Changing a minibinder against the DhaL domain of mouse triokinase/FMN cyclase

The target was the DhaL domain of Mus musculus triokinase/FMN cyclase: KQMALVLDRICTTLIGLEEHLNALDRAAGDGDCGSTHSRAAKAIQGWLKEGPSLTSPAQVLSRLSVLLLERMGGSSGALYGLFLTAAAQPLKAKTDLPTWSAAMDAGLESMQKYGKAAPGDRTMLDSLWAAAQEFQAWKSPGASLLPVLTKAVKSAEAAAEATKNMEAGAGRASYISSAQLDQPDPGAVAAAAIFRAILE

The starting 65-residue minibinder was: SKTLDEILADPEEREKFFKLLAKIFAGEGYSVEEIIEIMEDILDQYGVDDDELLDYMTEYIKENY

Modelled complex:
Amino acid sequence: KQMALVLDRICTTLIGLEEHLNALDRAAGDGDCGSTHSRAAKAIQGWLKEGPSLTSPAQVLSRLSVLLLERMGGSSGALYGLFLTAAAQPLKAKTDLPTWSAAMDAGLESMQKYGKAAPGDRTMLDSLWAAAQEFQAWKSPGASLLPVLTKAVKSAEAAAEATKNMEAGAGRASYISSAQLDQPDPGAVAAAAIFRAILE
Amino acid sequence: SKTLDEILADPEEREKFFKLLAKIFAGEGYSVEEIIEIMEDILDQYGVDDDELLDYMTEYIKENY
């Protein structure tokens, strides 16, 4: 029940960011990152309208993986599909906080292995990695859901912002235009927004 | 609308799914070896053993992409 509300909030957030993400993507890409994420969000909303069972997080992530592979498209859809495929596995056994942290780790491991990228390469991985590091606290006894999630969201948002600095720091020591310095990676921004939607 | 568990449990559905994966990843510039490794990992994650499908998909990708 709560999963349906969280998923819908994520989708509404991504649809609302479509124009912003597209604008960010035009600086260094094809200008379609927002449209790609909005397309995925609309497909998920369509699936939710079918009234699916959402009682098994592992089955939900597994269905989302197939849906994103089919409907989102592009490398983002492929990588999120791989992430969700791997993340679903630990959740088959348990759905407690330590297992959710392990699910995030498994998803990131798969995405890094096949995505030809690592944290620091100015991709969505930067935000996802930052959040996953904070989620490690869920593996400790007595961990609370909300304080850790709040910190993870703030870390993901900071990591997304930092991608504009990485572009400036990773390239030659050429000058970066004001537009470039104000242009974080749209995939990282979208990933951080997903975590923010979950929190709120 | 099917879960990946349901798809991979059915030989006909898993082949259709793997053809979709091949189209997506080949379109993103992945080599046949990289695509087969992804497929093999997915089968391992779900406890499915289908070396015939992996052999078939190797030739399918070479011929179509």

All structures and binding outcomes here were computed predictions, not measurements.

1. The first step combined p.Lys2Phe, p.Thr3Ser and p.Asp5Glu near the binder's N-terminus. Lys2 had grazed target Arg63 and Val66, Thr3 had touched target Gln59, and Asp5 had formed a salt bridge with target Lys92. Bearing these substitutions, the binder was predicted to bind about as strongly as before. The new residues could not be placed reliably, and the starting design remained the parent.

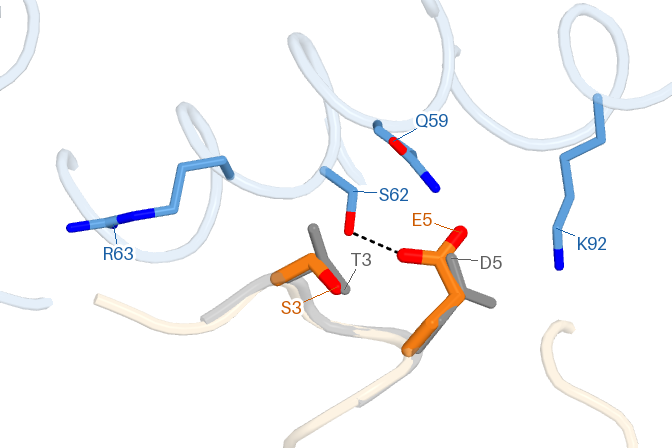
Changes p.Asp5Glu and p.Thr3Ser, old side chains gray and new orange, with target Gln59, Ser62, Arg63 and Lys92 in blue. The close-ups each come from a single predicted structure, whose polar contacts are dashed; only those that persist from model to model count as bonds in the text.

2. In helix 3, p.Gln45Leu replaced a glutamine resting against target Ala86 and Gln89. The variant's affinity was estimated to be close to that of the parent, which was kept. Leucine met target Thr85 and Gln89, apparently trading one contact for a comparable one.

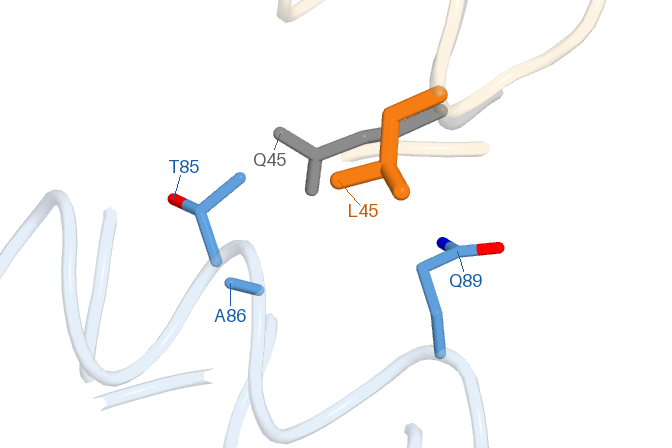
Change p.Gln45Leu beside target Thr85, Ala86 and Gln89.

3. Next came p.Thr3Asp, p.Lys23Arg and p.Asp41Tyr. Binder Thr3 had touched target Gln59, Lys23 in helix 2 had lacked a steady partner, and Asp41 in helix 3 had hydrogen-bonded to target Tyr114. The set was predicted to enhance affinity and became the parent. Asp3 lay against target Ser62 and Arg63, Tyr41 against target Tyr114, and Arg23 stayed unengaged. An acid near arginine or aromatic packing might have helped.

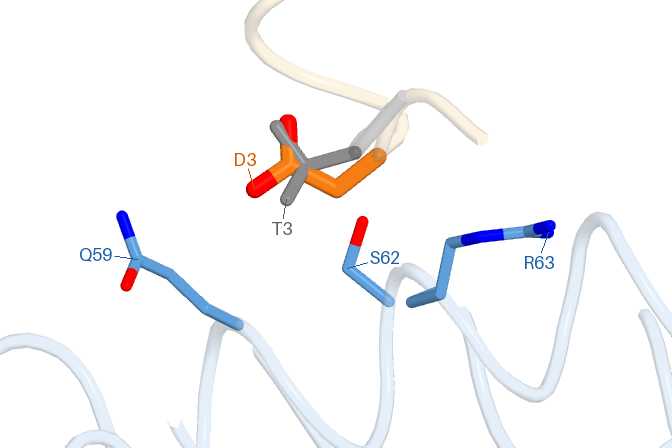
Change p.Thr3Asp with target Gln59, Ser62 and Arg63.

4. The reversion p.Tyr41Asp removed the ring lying against target Tyr114. The computed outcome was no real change in binding, and the parent kept Tyr41. Aspartate hydrogen-bonded to target Tyr114 and formed a salt bridge with target Lys113, suggesting that polar contacts could stand in for aromatic packing here.

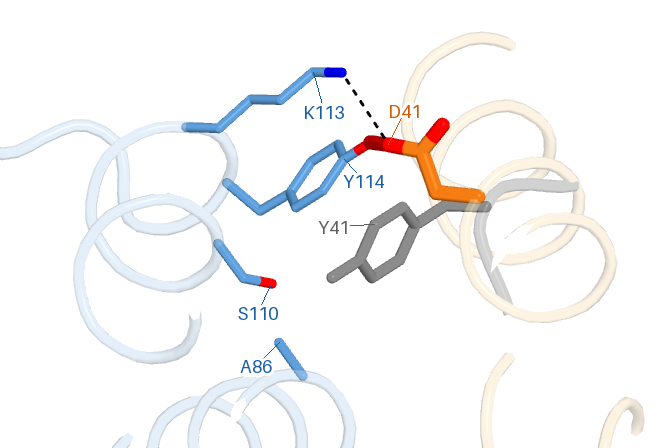
Change p.Tyr41Asp near target Ser110, Lys113 and Tyr114.

5. This step joined p.Lys2Gln, p.Ile7Asp and p.Glu34Tyr. Binder Lys2 had skimmed target Arg63 and Val66, Ile7 in helix 1 had leaned on that valine, and Glu34 in helix 3 had paired with target Lys116. With these substitutions, the binder was predicted to bind far less strongly and was dropped. Its geometry was uncertain, but putting a charge against valine and removing a salt bridge were both plausible costs.

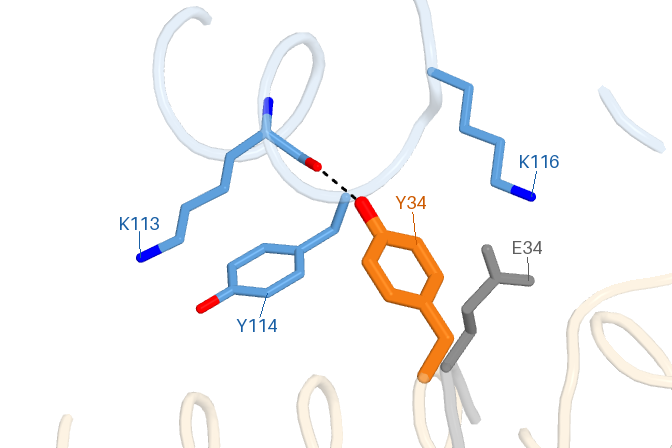
Change p.Glu34Tyr with target Lys113, Tyr114 and Lys116.

6. In helix 2, p.Ile24Val shortened a side chain touching target Leu69 and Ala78. The variant's affinity was estimated to be higher than the parent's, and it was carried forward. Valine kept both partners with one carbon fewer. It may have fitted more comfortably, though the contacts did not explain the gain.

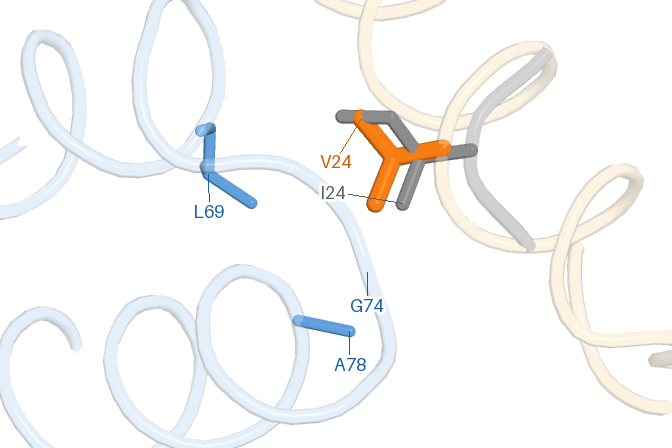
Change p.Ile24Val beside target Leu69, Gly74 and Ala78.

7. The changes were p.Asp5Gln, p.Glu37Met and p.Gln45Glu. Binder Asp5 had paired with target Lys92, Glu37 in helix 3 had touched target Tyr114, and Gln45 had shared a backbone hydrogen bond with target Gln89. The trio was predicted to preserve affinity, and the parent stayed. Gln5 hydrogen-bonded to target Lys92, while Met37 and Glu45 kept their predecessors' contacts, which probably explained the tolerance.

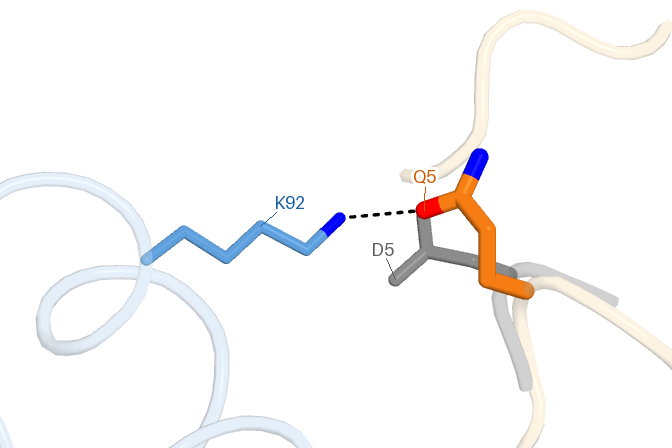
Change p.Asp5Gln with target Lys92.

8. Here p.Ser1Pro and p.Glu34Gln accompanied p.Tyr41Asp. Binder Ser1 had brushed target Trp47, Glu50 and Arg63, Glu34 had paired with target Lys116, and Tyr41 had contacted target Tyr114. The modelled outcome was a loss of binding, so none was kept. Pro1 met target Trp47 and Asp41 hydrogen-bonded to target Tyr114, but Gln34 had no lasting partner. Since the reversion alone had been neutral, the missing salt bridge was a likelier cause, although binder Ile7 also left target Val66.

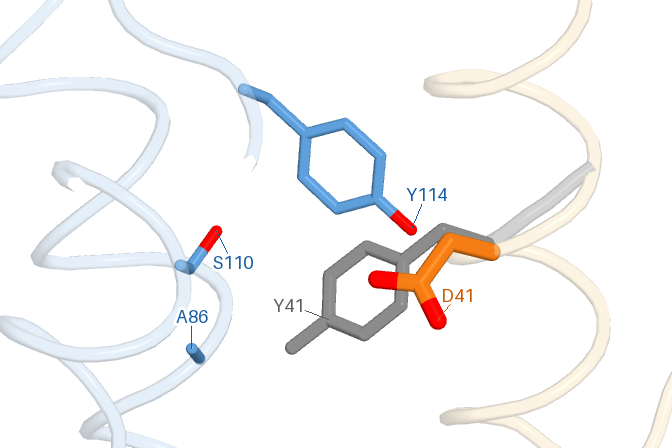
Change p.Tyr41Asp among target Ala86, Ser110 and Tyr114.

9. This step combined p.Ser1Asp, p.Leu21Tyr and p.Glu34Gln. Binder Ser1 had been loosely engaged, Leu21 in helix 2 had rested on target Leu69, and Glu34 had paired with target Lys116. So altered, the binder was expected to bind much less strongly and was discarded. Asp1 bonded to target Trp47 and Arg63 but approached the like-charged target Glu50. Tyr21 still met target Leu69, and Gln34 hydrogen-bonded to target Lys116. Repulsion, extra bulk or lost charge pairing could each have contributed.

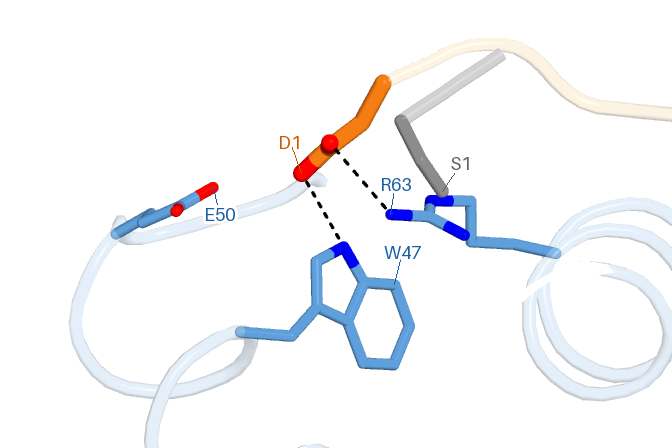
Change p.Ser1Asp with target Trp47, Glu50 and Arg63.

10. Next were p.Asp3Ser, p.Leu4Tyr and p.Ile42Ser. Binder Leu4 in helix 1 had sat against target Val66 and Thr85, with a backbone hydrogen bond to target Ser62. Asp3 had grazed the area around that serine, and Ile42 in helix 3 had grazed target Thr85. Affinity was estimated to be far below that of the parent, which stood. Ser3 touched target Ser62 and Arg63, while Ser42 disengaged. Tyr4 added target Ser65 but lost the backbone bond, and binder Asp5 lost its salt bridge, so the larger ring may have displaced helix 1.

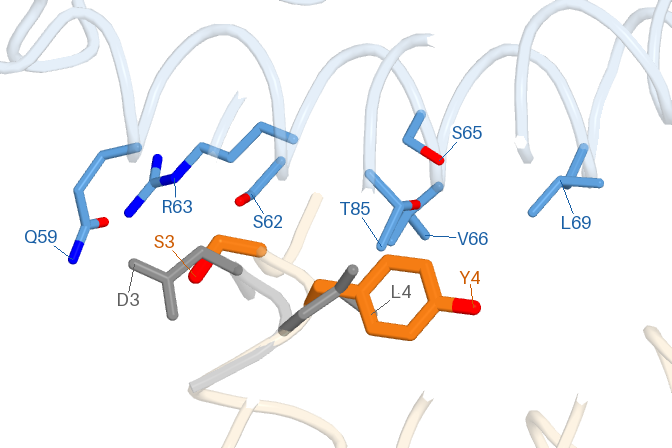
Changes p.Leu4Tyr and p.Asp3Ser near target Ser62, Arg63, Ser65, Val66 and Thr85.

11. The changes were p.Phe25Val, p.Glu34Gln and p.Glu37Val. Binder Phe25 in helix 2 had covered target Ala78 and Leu82, while Glu34 and Glu37 had met target Lys116 and Tyr114, respectively. The set was predicted to reduce affinity sharply and was rejected. Val25 scarcely reached target Ala78, Gln34 swapped a salt bridge for a hydrogen bond, and Val37 kept its partner. Lost hydrophobic coverage seemed a likely cost, perhaps compounded by the missing charge.

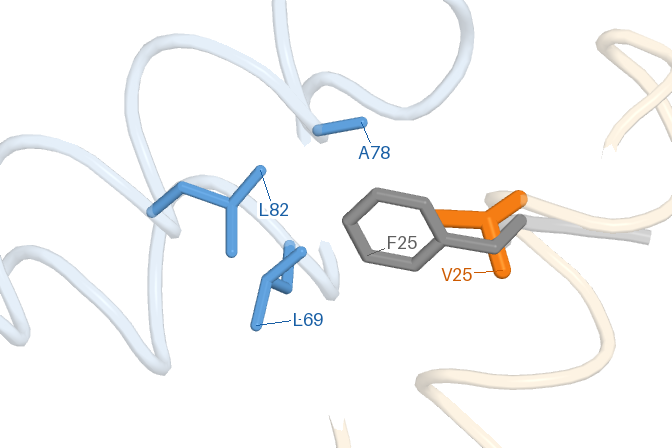
Change p.Phe25Val beside target Leu69, Ala78 and Leu82.

12. This step joined p.Leu21Ala, p.Glu28Gln and p.Tyr30Ser. Binder Leu21 had touched target Leu69, and Glu28 in helix 2 had met target Gly74 and Ser75. Tyr30, in the following loop, had touched target Lys116 and hydrogen-bonded to the backbone of target Tyr114. The predicted outcome was weaker binding, leaving the parent in place. Gln28 kept its contacts, but Ala21 lost its partner and Ser30 only grazed target Lys116, suggesting that the shortened side chains were responsible.

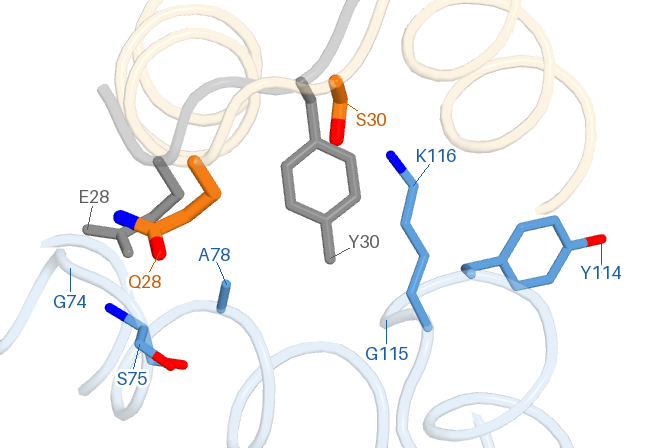
Changes p.Glu28Gln and p.Tyr30Ser with target Gly74, Ser75, Tyr114 and Lys116.

13. Helix 3 received p.Glu37Asp, p.Asp44Glu and p.Gln45Leu. Glu37 had touched target Tyr114, Asp44 had lacked a steady partner, and Gln45 had made a backbone hydrogen bond to target Gln89. Bearing these changes, the binder was predicted to bind slightly more strongly and became the parent. Asp37 and Glu44 made little or no contact, while Leu45 kept the bond and lay across target Thr85, Ala86 and Gln89. Broader packing may have helped, but p.Gln45Leu alone had been neutral in step 2, so any benefit probably depended on context.

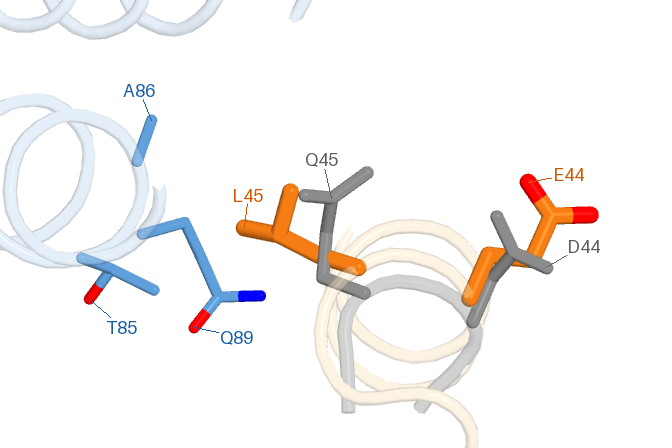
Changes p.Gln45Leu and p.Asp44Glu with target Thr85, Ala86 and Gln89.

14. In the N-terminal loop, p.Asp3Tyr replaced an aspartate that by then hydrogen-bonded to target Gln59. The variant's affinity was estimated to be lower than the parent's, so Asp3 stayed. Tyrosine lay against target Gln59 and Arg63 without that bond. Binder Leu4 and Asp5 lost target Val66 and Lys92, respectively, hinting that the ring disturbed its neighbours.

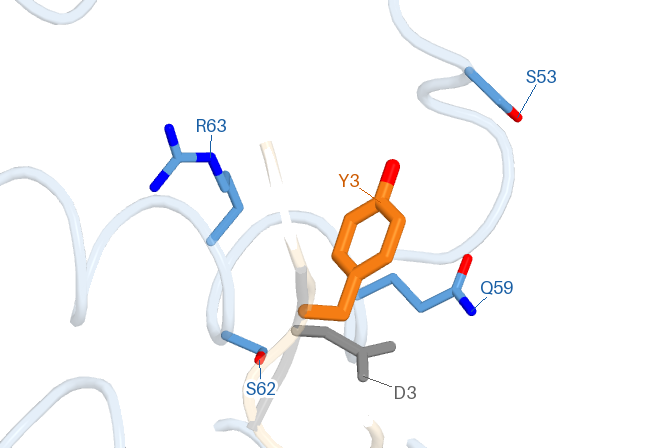
Change p.Asp3Tyr near target Gln59, Ser62 and Arg63.

15. This step combined p.Glu28Asn, p.Val32Thr and p.Leu53Ala. Binder Glu28 had engaged target Gly74 and Ser75, while Val32 in helix 3 and Leu53 in helix 4 had no steady target contact. The set was predicted to reduce affinity and was not kept. Asn28 hydrogen-bonded to the backbone of both target residues, and Thr32 and Ala53 stayed unengaged. Binder Leu21 and Tyr30 lost contacts, possibly through a shift in the helices, but the cause remained unclear.

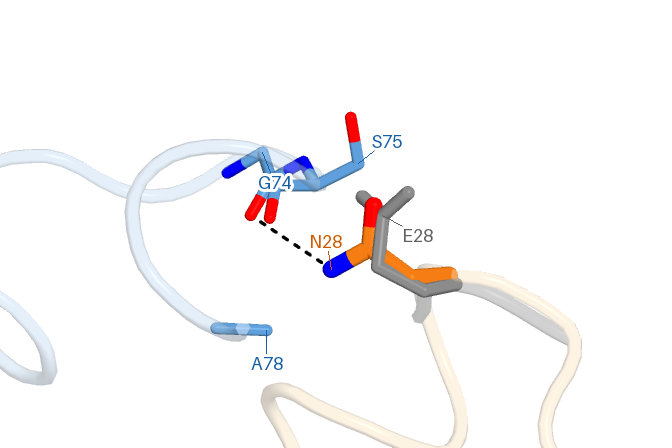
Change p.Glu28Asn beside target Gly74, Ser75 and Ala78.

The best design overall came from step 13: SKDLDEILADPEEREKFFKLLARVFAGEGYSVEEIIDIMEYILELYGVDDDELLDYMTEYIKENY

It carried p.Thr3Asp, p.Lys23Arg, p.Ile24Val, p.Glu37Asp, p.Asp41Tyr, p.Asp44Glu and p.Gln45Leu. Its predicted binding was far better than the starting design's, with moderate confidence in the modelled interface.

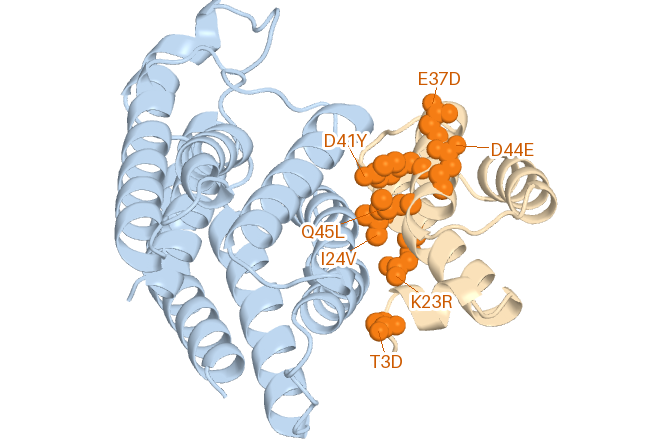
The final complex, target pale blue and binder pale orange, with side chains differing from the start as orange spheres.

The predictions favored a closely fitted hydrophobic face: aliphatic Leu4 and Ile7 against target Val66, binder Phe17, Leu20, Leu21 and a compact Val24 around target Leu69, and a large Phe25 over target Ala78 and Leu82. Around it, they favored binder Asp3 near target Gln59, Glu28 at target Ser75, Tyr30 along the target backbone near Gly115, and an acidic Glu34 opposite target Lys116. Binder positions 5, 37, 41 and 45 were more tolerant.

They disfavored tyrosine at binder positions 3, 4 or 21, aspartate at 7, shorter side chains at 21, 25, 28 or 30, and loss of the charge at 34. Apart from p.Asp3Tyr, these cautions came from combined changes and so remained inferences.